Designing a minibinder against an AbrB/MazE/SpoVT family protein

The target is an AbrB/MazE/SpoVT family DNA-binding domain-containing protein from Thermoprotei.

Target sequence: MLLRELEVRYARFTLKVDEKGRVTIPQVVRELLGIEPGTLVEMSLDESTKSVIIKPVFSGVVVSYRVSLRSREELVEAIRTVLEEGSELKQVECKELECLIRVLALDTAVAEQVAEKLRLRGLNLVEYSIL

Starting binder: QKTLIEIIIIAVRRFLELQEELHKKGKKANLKLTIKQQSDRKDKKKLKVEIKVESEDEEEKEVIELEAIQ

In silico complex, binder last:
């Protein structure tokens, strides 16, 4: 699990620019960053390094919550807790009772409020990260 | 939002049902639920829920399309 996370964070992709100047963002990158058809992205040019940075333009932050469940029913409670604060659920990935819940939250304050509420409701929030 | 929340919970419960079915068969599987909102030109929002099941001997995908109740 940890090795796979590092591989995704540092993955490099070789992409072809087509005749109209387009590139396809790899699916694994789109899933990690919450990019969907219609998502606005900001492209920043750095002439000194001859590089560009593409960032999604959200009216919020992407948050990943790792929870260790004591029962499968706790997943429903975790998801309901996330949704009650107005966050948009993007993805849930579970291996047995270890789940990663990825959401789009309004801001970091909301993301932290969700983390606190998960713990107050007795859910085992192992960690979370704000992208 | 209450209606959207209920639809999402339905998808989560289907996800849990699939996990339980695999567990009863003695299979260990990684399950991934992906929720995508789809715009259409009639201002309705659709949720495309993709449930991907990965086990040691096969990979299955279930796609559920749900429409938000206004």
């Amino acid at each position: 699990m940890l090795l796979r996370e590092l591989e995704v964070r540092y993955a490099r992709f070789t992409l072809k620019v087509d005749e109209k100047g387009r590139v396809t963002i790899p699916q694994v990158v789109r899933e990690l960053l919450g990019i969907e058809p219609g998502t606005l992205v900001e492209m920043s040019l750095d002439e000194s390094t001859k590089s560009v940075i593409i960032k999604p333009v959200f009216s919020g932050v992407v948050v990943s919550y790792r929870v260790s469940l004591r029962s499968r029913e706790e997943l429903v409670e975790a998801i309901r807790t996330v949704l009650e604060e107005g966050s948009e659920l993007k993805q849930v990935e579970c291996k047995e009772l270890e789940c990663l819940i990825r959401v789009l939250a309004l801001d970091t304050a909301v993301a932290e409020q969700v983390a606190e509420k998960l713990r107050l409701r007795g859910l085992n929030l192992v960690e979370y990260s704000i992208l | 939002q209450k209606t959207l929340i209920e639809i999402i919970i339905i998808a989560v419960r289907r996800f849990l049902e699939l996990q339980e079915e695999l567990h009863k068969k003695g299979k260990k599987a990684n399950l991934k639920l992906t929720i995508k909102q789809q715009s259409d030109r009639k201002d309705k929002k659709k949720l495309k829920v993709e449930i991907k099941v990965e086990s040691e001997d096969e990979e299955e995908k279930e796609v559920i399309e749900l429409e938000a109740i206004q």

Every structure and binding outcome here comes from a computed prediction, not a measurement.

Q: In the binder's first helix, I5 rests against target L83, while L4 has no steady target contact. What do L4K and I5R do together?

A: The design ranks about the same, so the starting binder remains the working design. R5 still lies against target L83, perhaps because arginine's hydrocarbon stem can stand in for isoleucine. K4 finds no steady partner, and binder K32 loses its salt bridge to target E31.

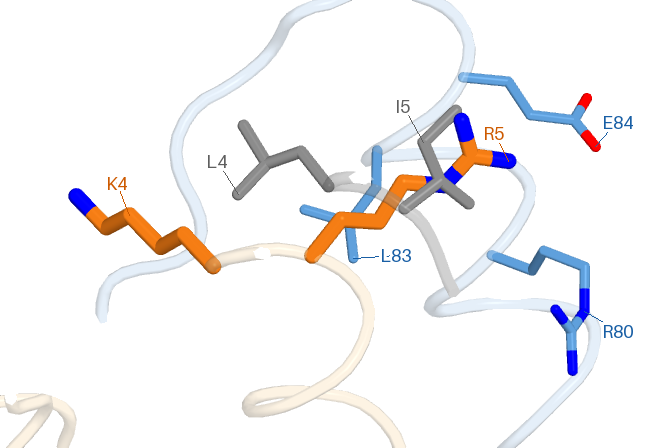
L4K and I5R with target R80, L83 and E84, with old side chains gray, new ones orange and target residues blue. Throughout, dashed lines are the polar contacts of just the one model drawn; a bond that most other predictions lack is treated as absent in the text.

Q: L33, in the binder's first strand, forms a backbone hydrogen bond with target V92. How does L33V fare?

A: It ranks far worse and is dropped. No reliable bound pose emerges. Valine has the same backbone groups, so the side chain evidently matters, and this one may be too short to support the pairing of the strands.

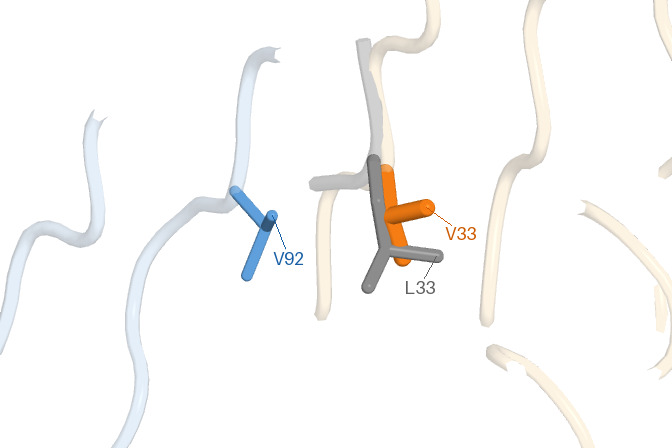
L33V beside target V92.

Q: Binder K32 lies against target Q91 and E93 and forms a salt bridge with target E31. What if K32H is combined with L33F, opposite target V92?

A: The pair is predicted to impair binding and is not kept. The binder cannot be placed with confidence, so neither mutation can be singled out.

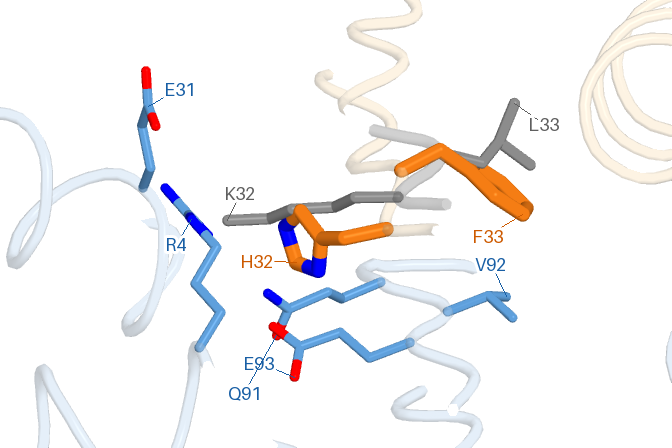
K32H and L33F with target E31, Q91, V92 and E93.

Q: Next to L33 and its bond to target V92, binder T34 only grazes target K90 and Q91. What follows from L33S with T34E?

A: This design ranks far worse and is discarded. It has no dependable pose to inspect. Serine removes hydrophobic bulk and glutamate suits a strand less well than threonine, so either could contribute.

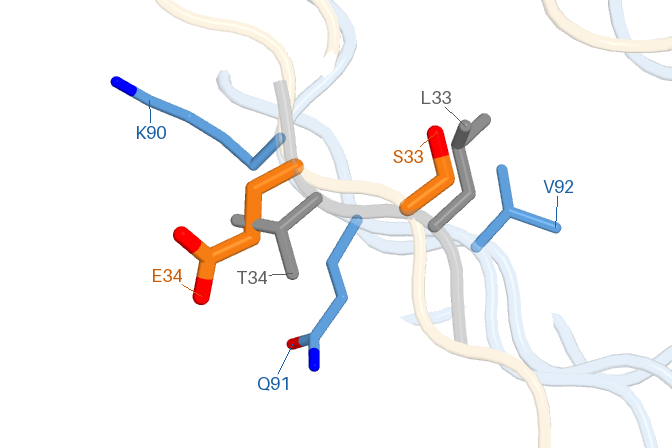
L33S and T34E with target K90, Q91 and V92.

Q: Q19, in the binder's first helix, leans on target R72 and hydrogen bonds to both that residue and the backbone of target E96. What does Q19G do?

A: It is predicted to improve binding greatly, and this becomes the working design. G19 hardly reaches target R72, while binder T34 gains a hydrogen bond to target Q91. Removing the side chain may let the two proteins settle together more comfortably, outweighing the lost hydrogen bonds.

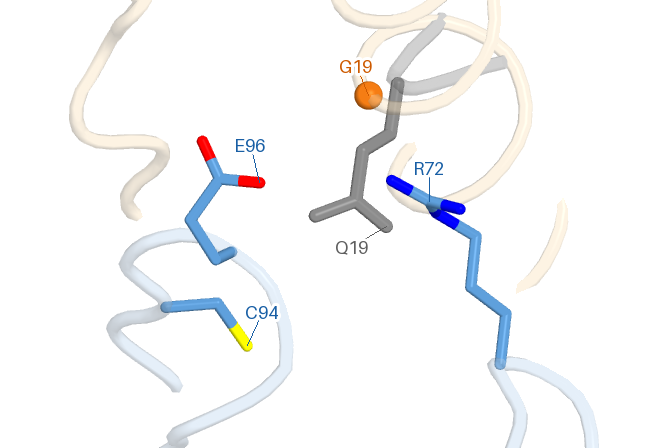
Q19G with target R72, C94 and E96.

Q: Binder I8 sits on the helix against target L83, and L33 pairs with target V92. How does a design with I8F and L33W compare?

A: It ranks far worse, and the working design stands. The model finds no convincing complex. Tryptophan may be too bulky for the strand position, although this design cannot separate its effect from that of I8F.

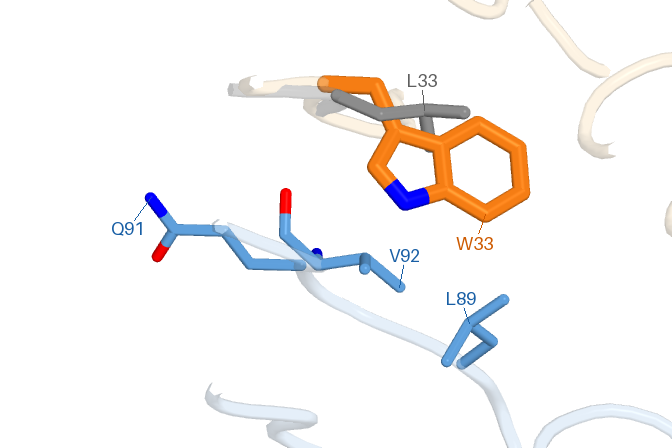
L33W with target L89, Q91 and V92.

Q: Binder G19 just brushes target R72, and E50, in the second strand, has no steady target contact. What comes of G19A with E50S?

A: Predicted binding is greatly impaired, so both are dropped. A19 presses on target R72, while binder F15 loses target V92 and C94, and binder L16 loses target L75. Even a methyl group may prop the helix away from the target, which fits the gain from Q19G, though E50S could share the blame.

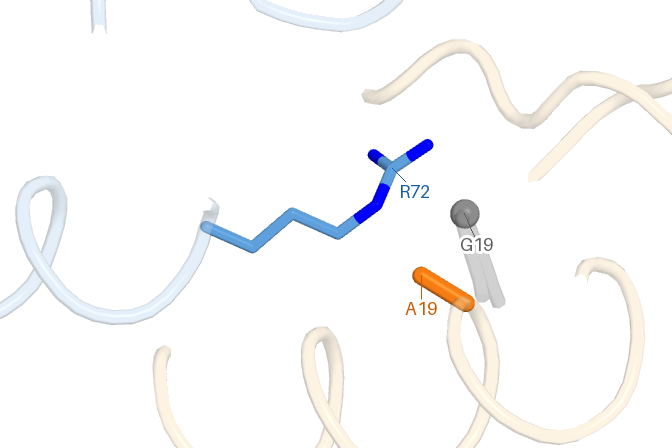
G19A beside target R72.

Q: On the binder's helix, L16 contacts target R72 and L75, and on its strand, L33 bonds to the backbone of target V92. What about L16V with L33M?

A: The design ranks better, and both mutations are carried forward. V16 keeps the same partners, and M33 adds packing against target V92 to the backbone bond. Binder V12, E20 and A29 gain contacts with target V76, R72 and E96, respectively, though some others disappear, including binder T34's bond to target Q91. A smaller helix residue and a longer strand residue may fit well together, but neither is tested alone.

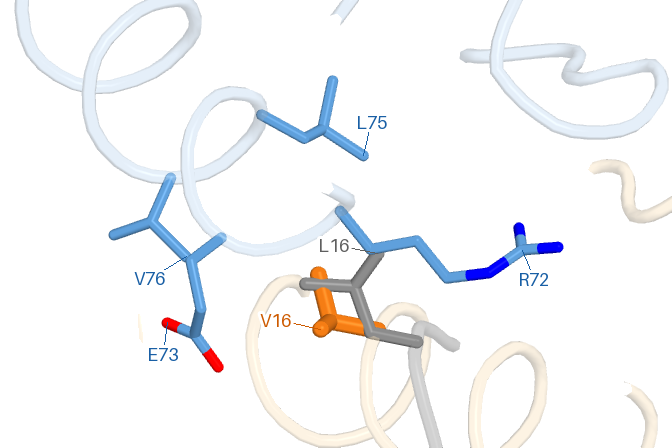
L16V with target R72, E73, L75 and V76.

Q: Binder A29, in a loop, hydrogen bonds through its backbone to target E96. What is the effect of A29I?

A: It is predicted to impair binding, so alanine stays. I29 makes the same hydrogen bond, and the contacts do not explain the loss.

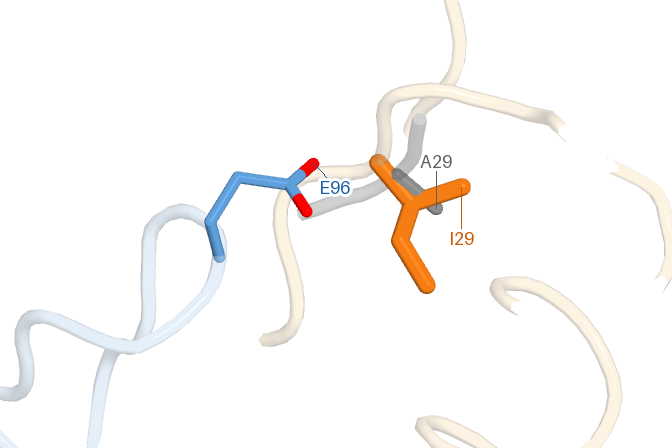
A29I beside target E96.

Q: Binder I8 still rests on target L83. How does I8F fare by itself?

A: The ranking is essentially unchanged, and I8 is retained. F8 reaches target L89 as well as L83, so extra contact need not bring a benefit. This tolerance points toward L33W as the earlier problem, although the working design has changed since then.

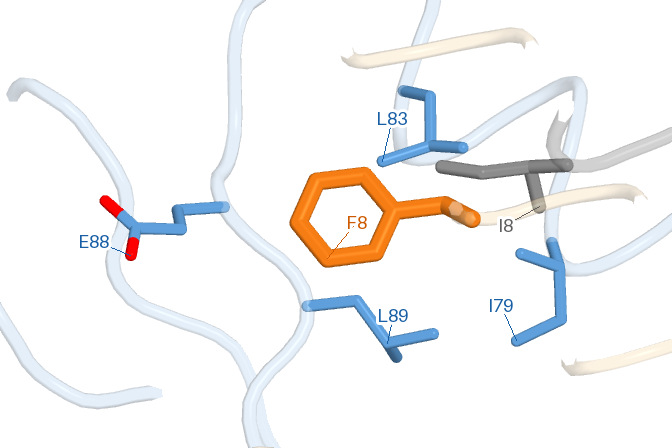
I8F with target I79, L83, E88 and L89.

Q: Binder E20, on the helix, lies against target R72 and forms a salt bridge with it, while binder K32 contacts target Q91 and E93. What do E20L and K32R do?

A: The design ranks about level and is not adopted. L20 still touches target R72 but cannot pair with its charge. R32 keeps the lysine's contacts and adds a salt bridge to target E93, so the gain and loss may cancel.

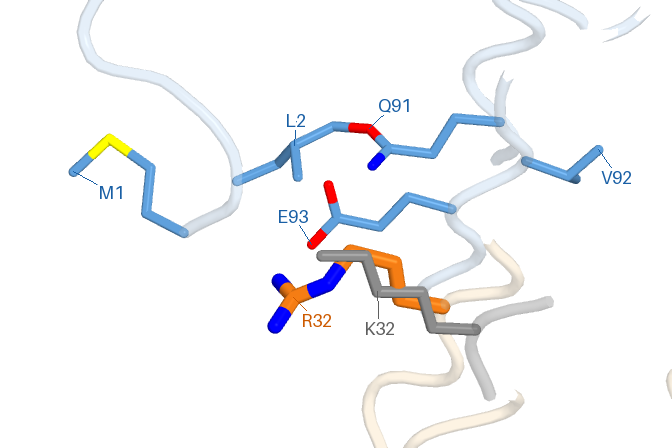
K32R with target Q91, V92 and E93.

Q: Along the binder's strand, L31 and I35 form backbone hydrogen bonds with target C94 and K90, respectively, and I35 also leans on target L89. What happens with L31V and I35V?

A: The pair ranks worse and is set aside. Both backbone bonds and the contact with target L89 survive, leaving no obvious cause. The shorter side chains may fill the space less completely.

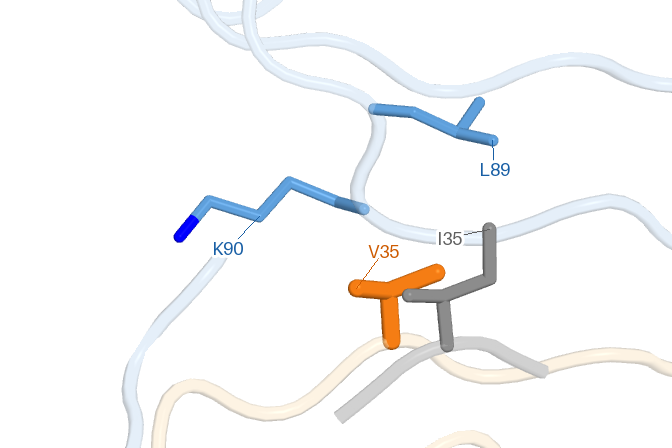
I35V with target L89 and K90.

Q: Binder F15 reaches from the helix to target L75, V92 and C94, and L31 pairs with the backbone of that same C94. How do F15M and L31E fare?

A: Predicted binding is about unchanged, and neither is kept. M15 only skims target L75 and V92, and binder V16 and M33 lose their packing on those residues. Binder E31, however, keeps the backbone bond and forms a salt bridge with target R72, while binder K45 forms another with target E88. The charge pairs plausibly offset the looser hydrophobic packing.

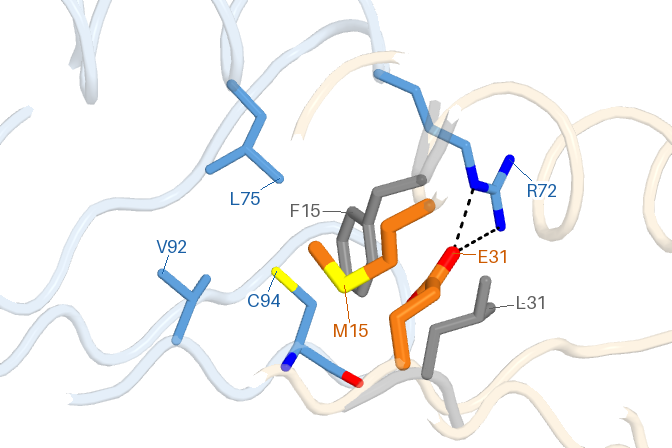
F15M and L31E with target R72, L75, V92 and C94.

Q: In the binder's strand, N30 makes only glancing contact with target C94 and K95, while M33 bonds to and packs against target V92. What results from N30T with M33F?

A: The pair is predicted to improve binding and joins the working design. T30 lies against target E93 and K95, and F33 keeps both interactions with target V92. Binder I9 regains target I79, T34 regains its bond to target Q91, and Q38 meets target E88. Threonine's preference for strands and the ring's larger surface may both help. Phenylalanine ranks worse in the earlier design with K32H, so its value may depend on its neighbors.

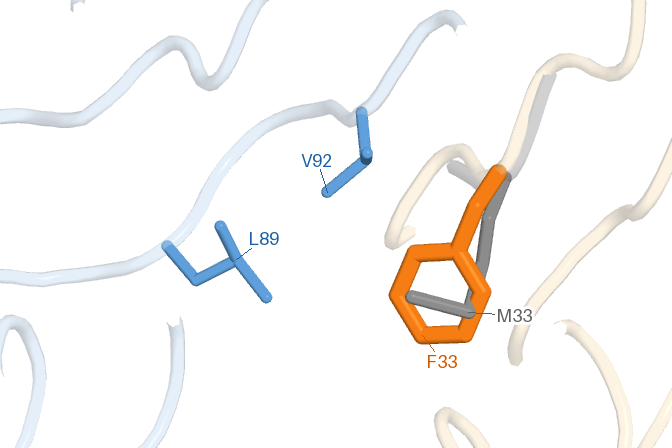
M33F with target L89 and V92, the old binder overlaid on the new pose.

Q: Binder K28, in the loop, scarcely touches target E96, and F33 sits against target V92. What do K28S and F33M do?

A: They rank worse and are not carried forward. S28 remains marginal and M33 holds on to target V92, but binder I9, T30 and T34 lose their contacts with target I79, K95 and Q91, respectively. These contacts come and go with the ring, suggesting that it helps seat the binder, although K28S may also matter.

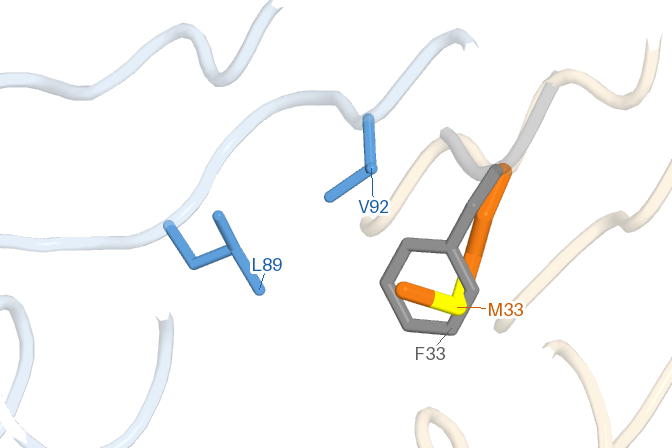
F33M with target L89 and V92, the old binder overlaid on the new pose.

Q: Binder R13, on the helix, forms a salt bridge with target E73 and rests on V76, but lies near the target's positive R80. Binder A29 now only brushes target C94, K95 and E96. How do R13E and A29V compare?

A: They are predicted to impair binding severely and are dropped. E13 keeps target V76 but loses the salt bridge. V29 hydrogen bonds to target E96, while binder F15 loses target C94. Repulsion from target E73 may outweigh any relief near R80, and valine may share the drawback of A29I.

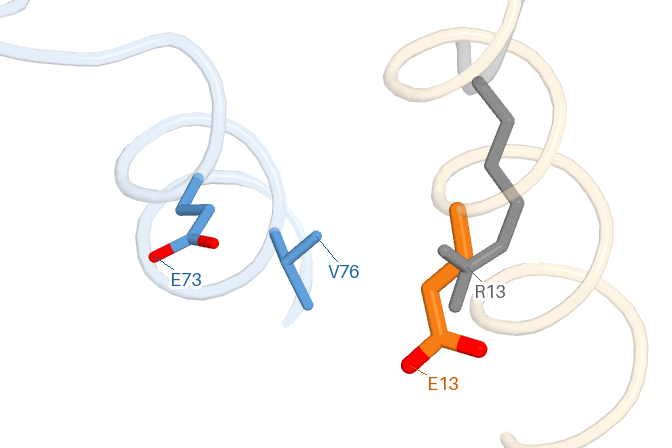
R13E with target E73 and V76.

Q: Binder I35 contacts target L89 and the backbone of K90, while binder Q37, farther along the strand, has no steady partner. What about I35V with Q37P?

A: The design ranks worse, leaving the working design as it is. V35 keeps its contacts and binder P37 grazes target E36, but binder Q38 no longer packs against target E88. Proline may distort the strand, though I35V is common to this and another lower-ranked design.

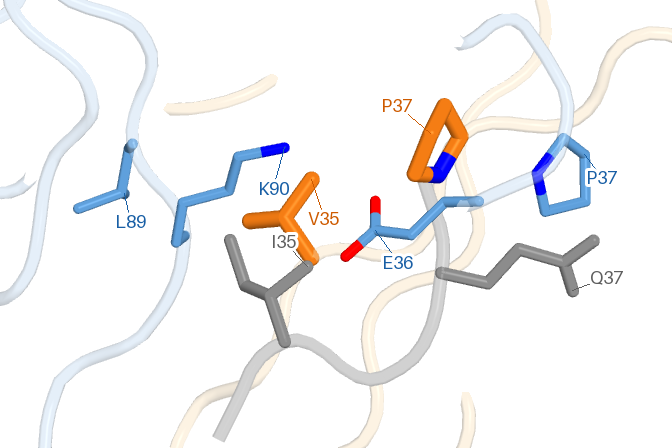
I35V and Q37P with target E36, P37, L89 and K90.

Q: Binder A29 lies loosely by target C94, K95 and E96, and F33 bonds to and packs against target V92. What do A29Y and F33N bring?

A: The result ranks far worse and is discarded. Y29 hydrogen bonds to target R72, but N33 loses both interactions with target V92 and merely skims K90. Binder I9, T30 and T34 again lose contacts. A small polar residue probably cannot replace the ring, although the bulky tyrosine may contribute.

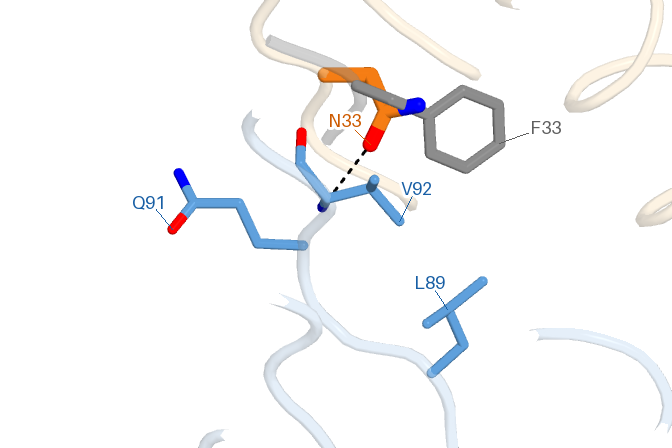
F33N with target L89, Q91 and V92.

The best design overall carries L16V, Q19G, N30T and L33F. It ranks far better than the start, and its interface is predicted with confidence.

Final binder: QKTLIEIIIIAVRRFVELGEELHKKGKKATLKFTIKQQSDRKDKKKLKVEIKVESEDEEEKEVIELEAIQ

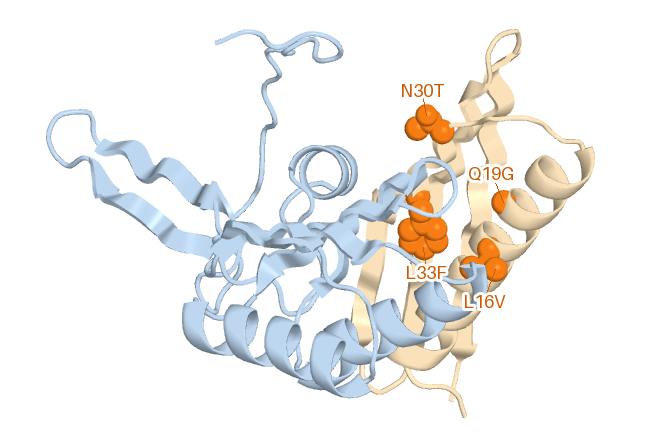
The final complex, with the target pale blue, the binder pale orange and side chains that differ from the start as orange spheres.

The predictions favor a binder that pairs a strand with the target's strand and lays a helix along the target's helix. Binder L31, F33 and I35 make the backbone bonds to target C94, V92 and K90, supported by T30, K32, T34 and Q38. Position 33 does best with a sizable hydrophobic side chain, here phenylalanine alongside T30. Designs with valine, serine, asparagine or tryptophan there rank far worse, though only valine is tested alone.

On the binder's helix, the predictions favor hydrophobic residues at 5, 8, 9, 12, 15 and 16 to cover target L75, V76, I79 and L83, although arginine is tolerated at 5. They also favor binder R13 opposite target E73 and glycine at 19 beside target R72, which binder E20 meets with a salt bridge. They argue against enlarging binder A29 and, less certainly because the mutations come in pairs, against shortening I35, reversing the charge at 13 or putting proline in the strand.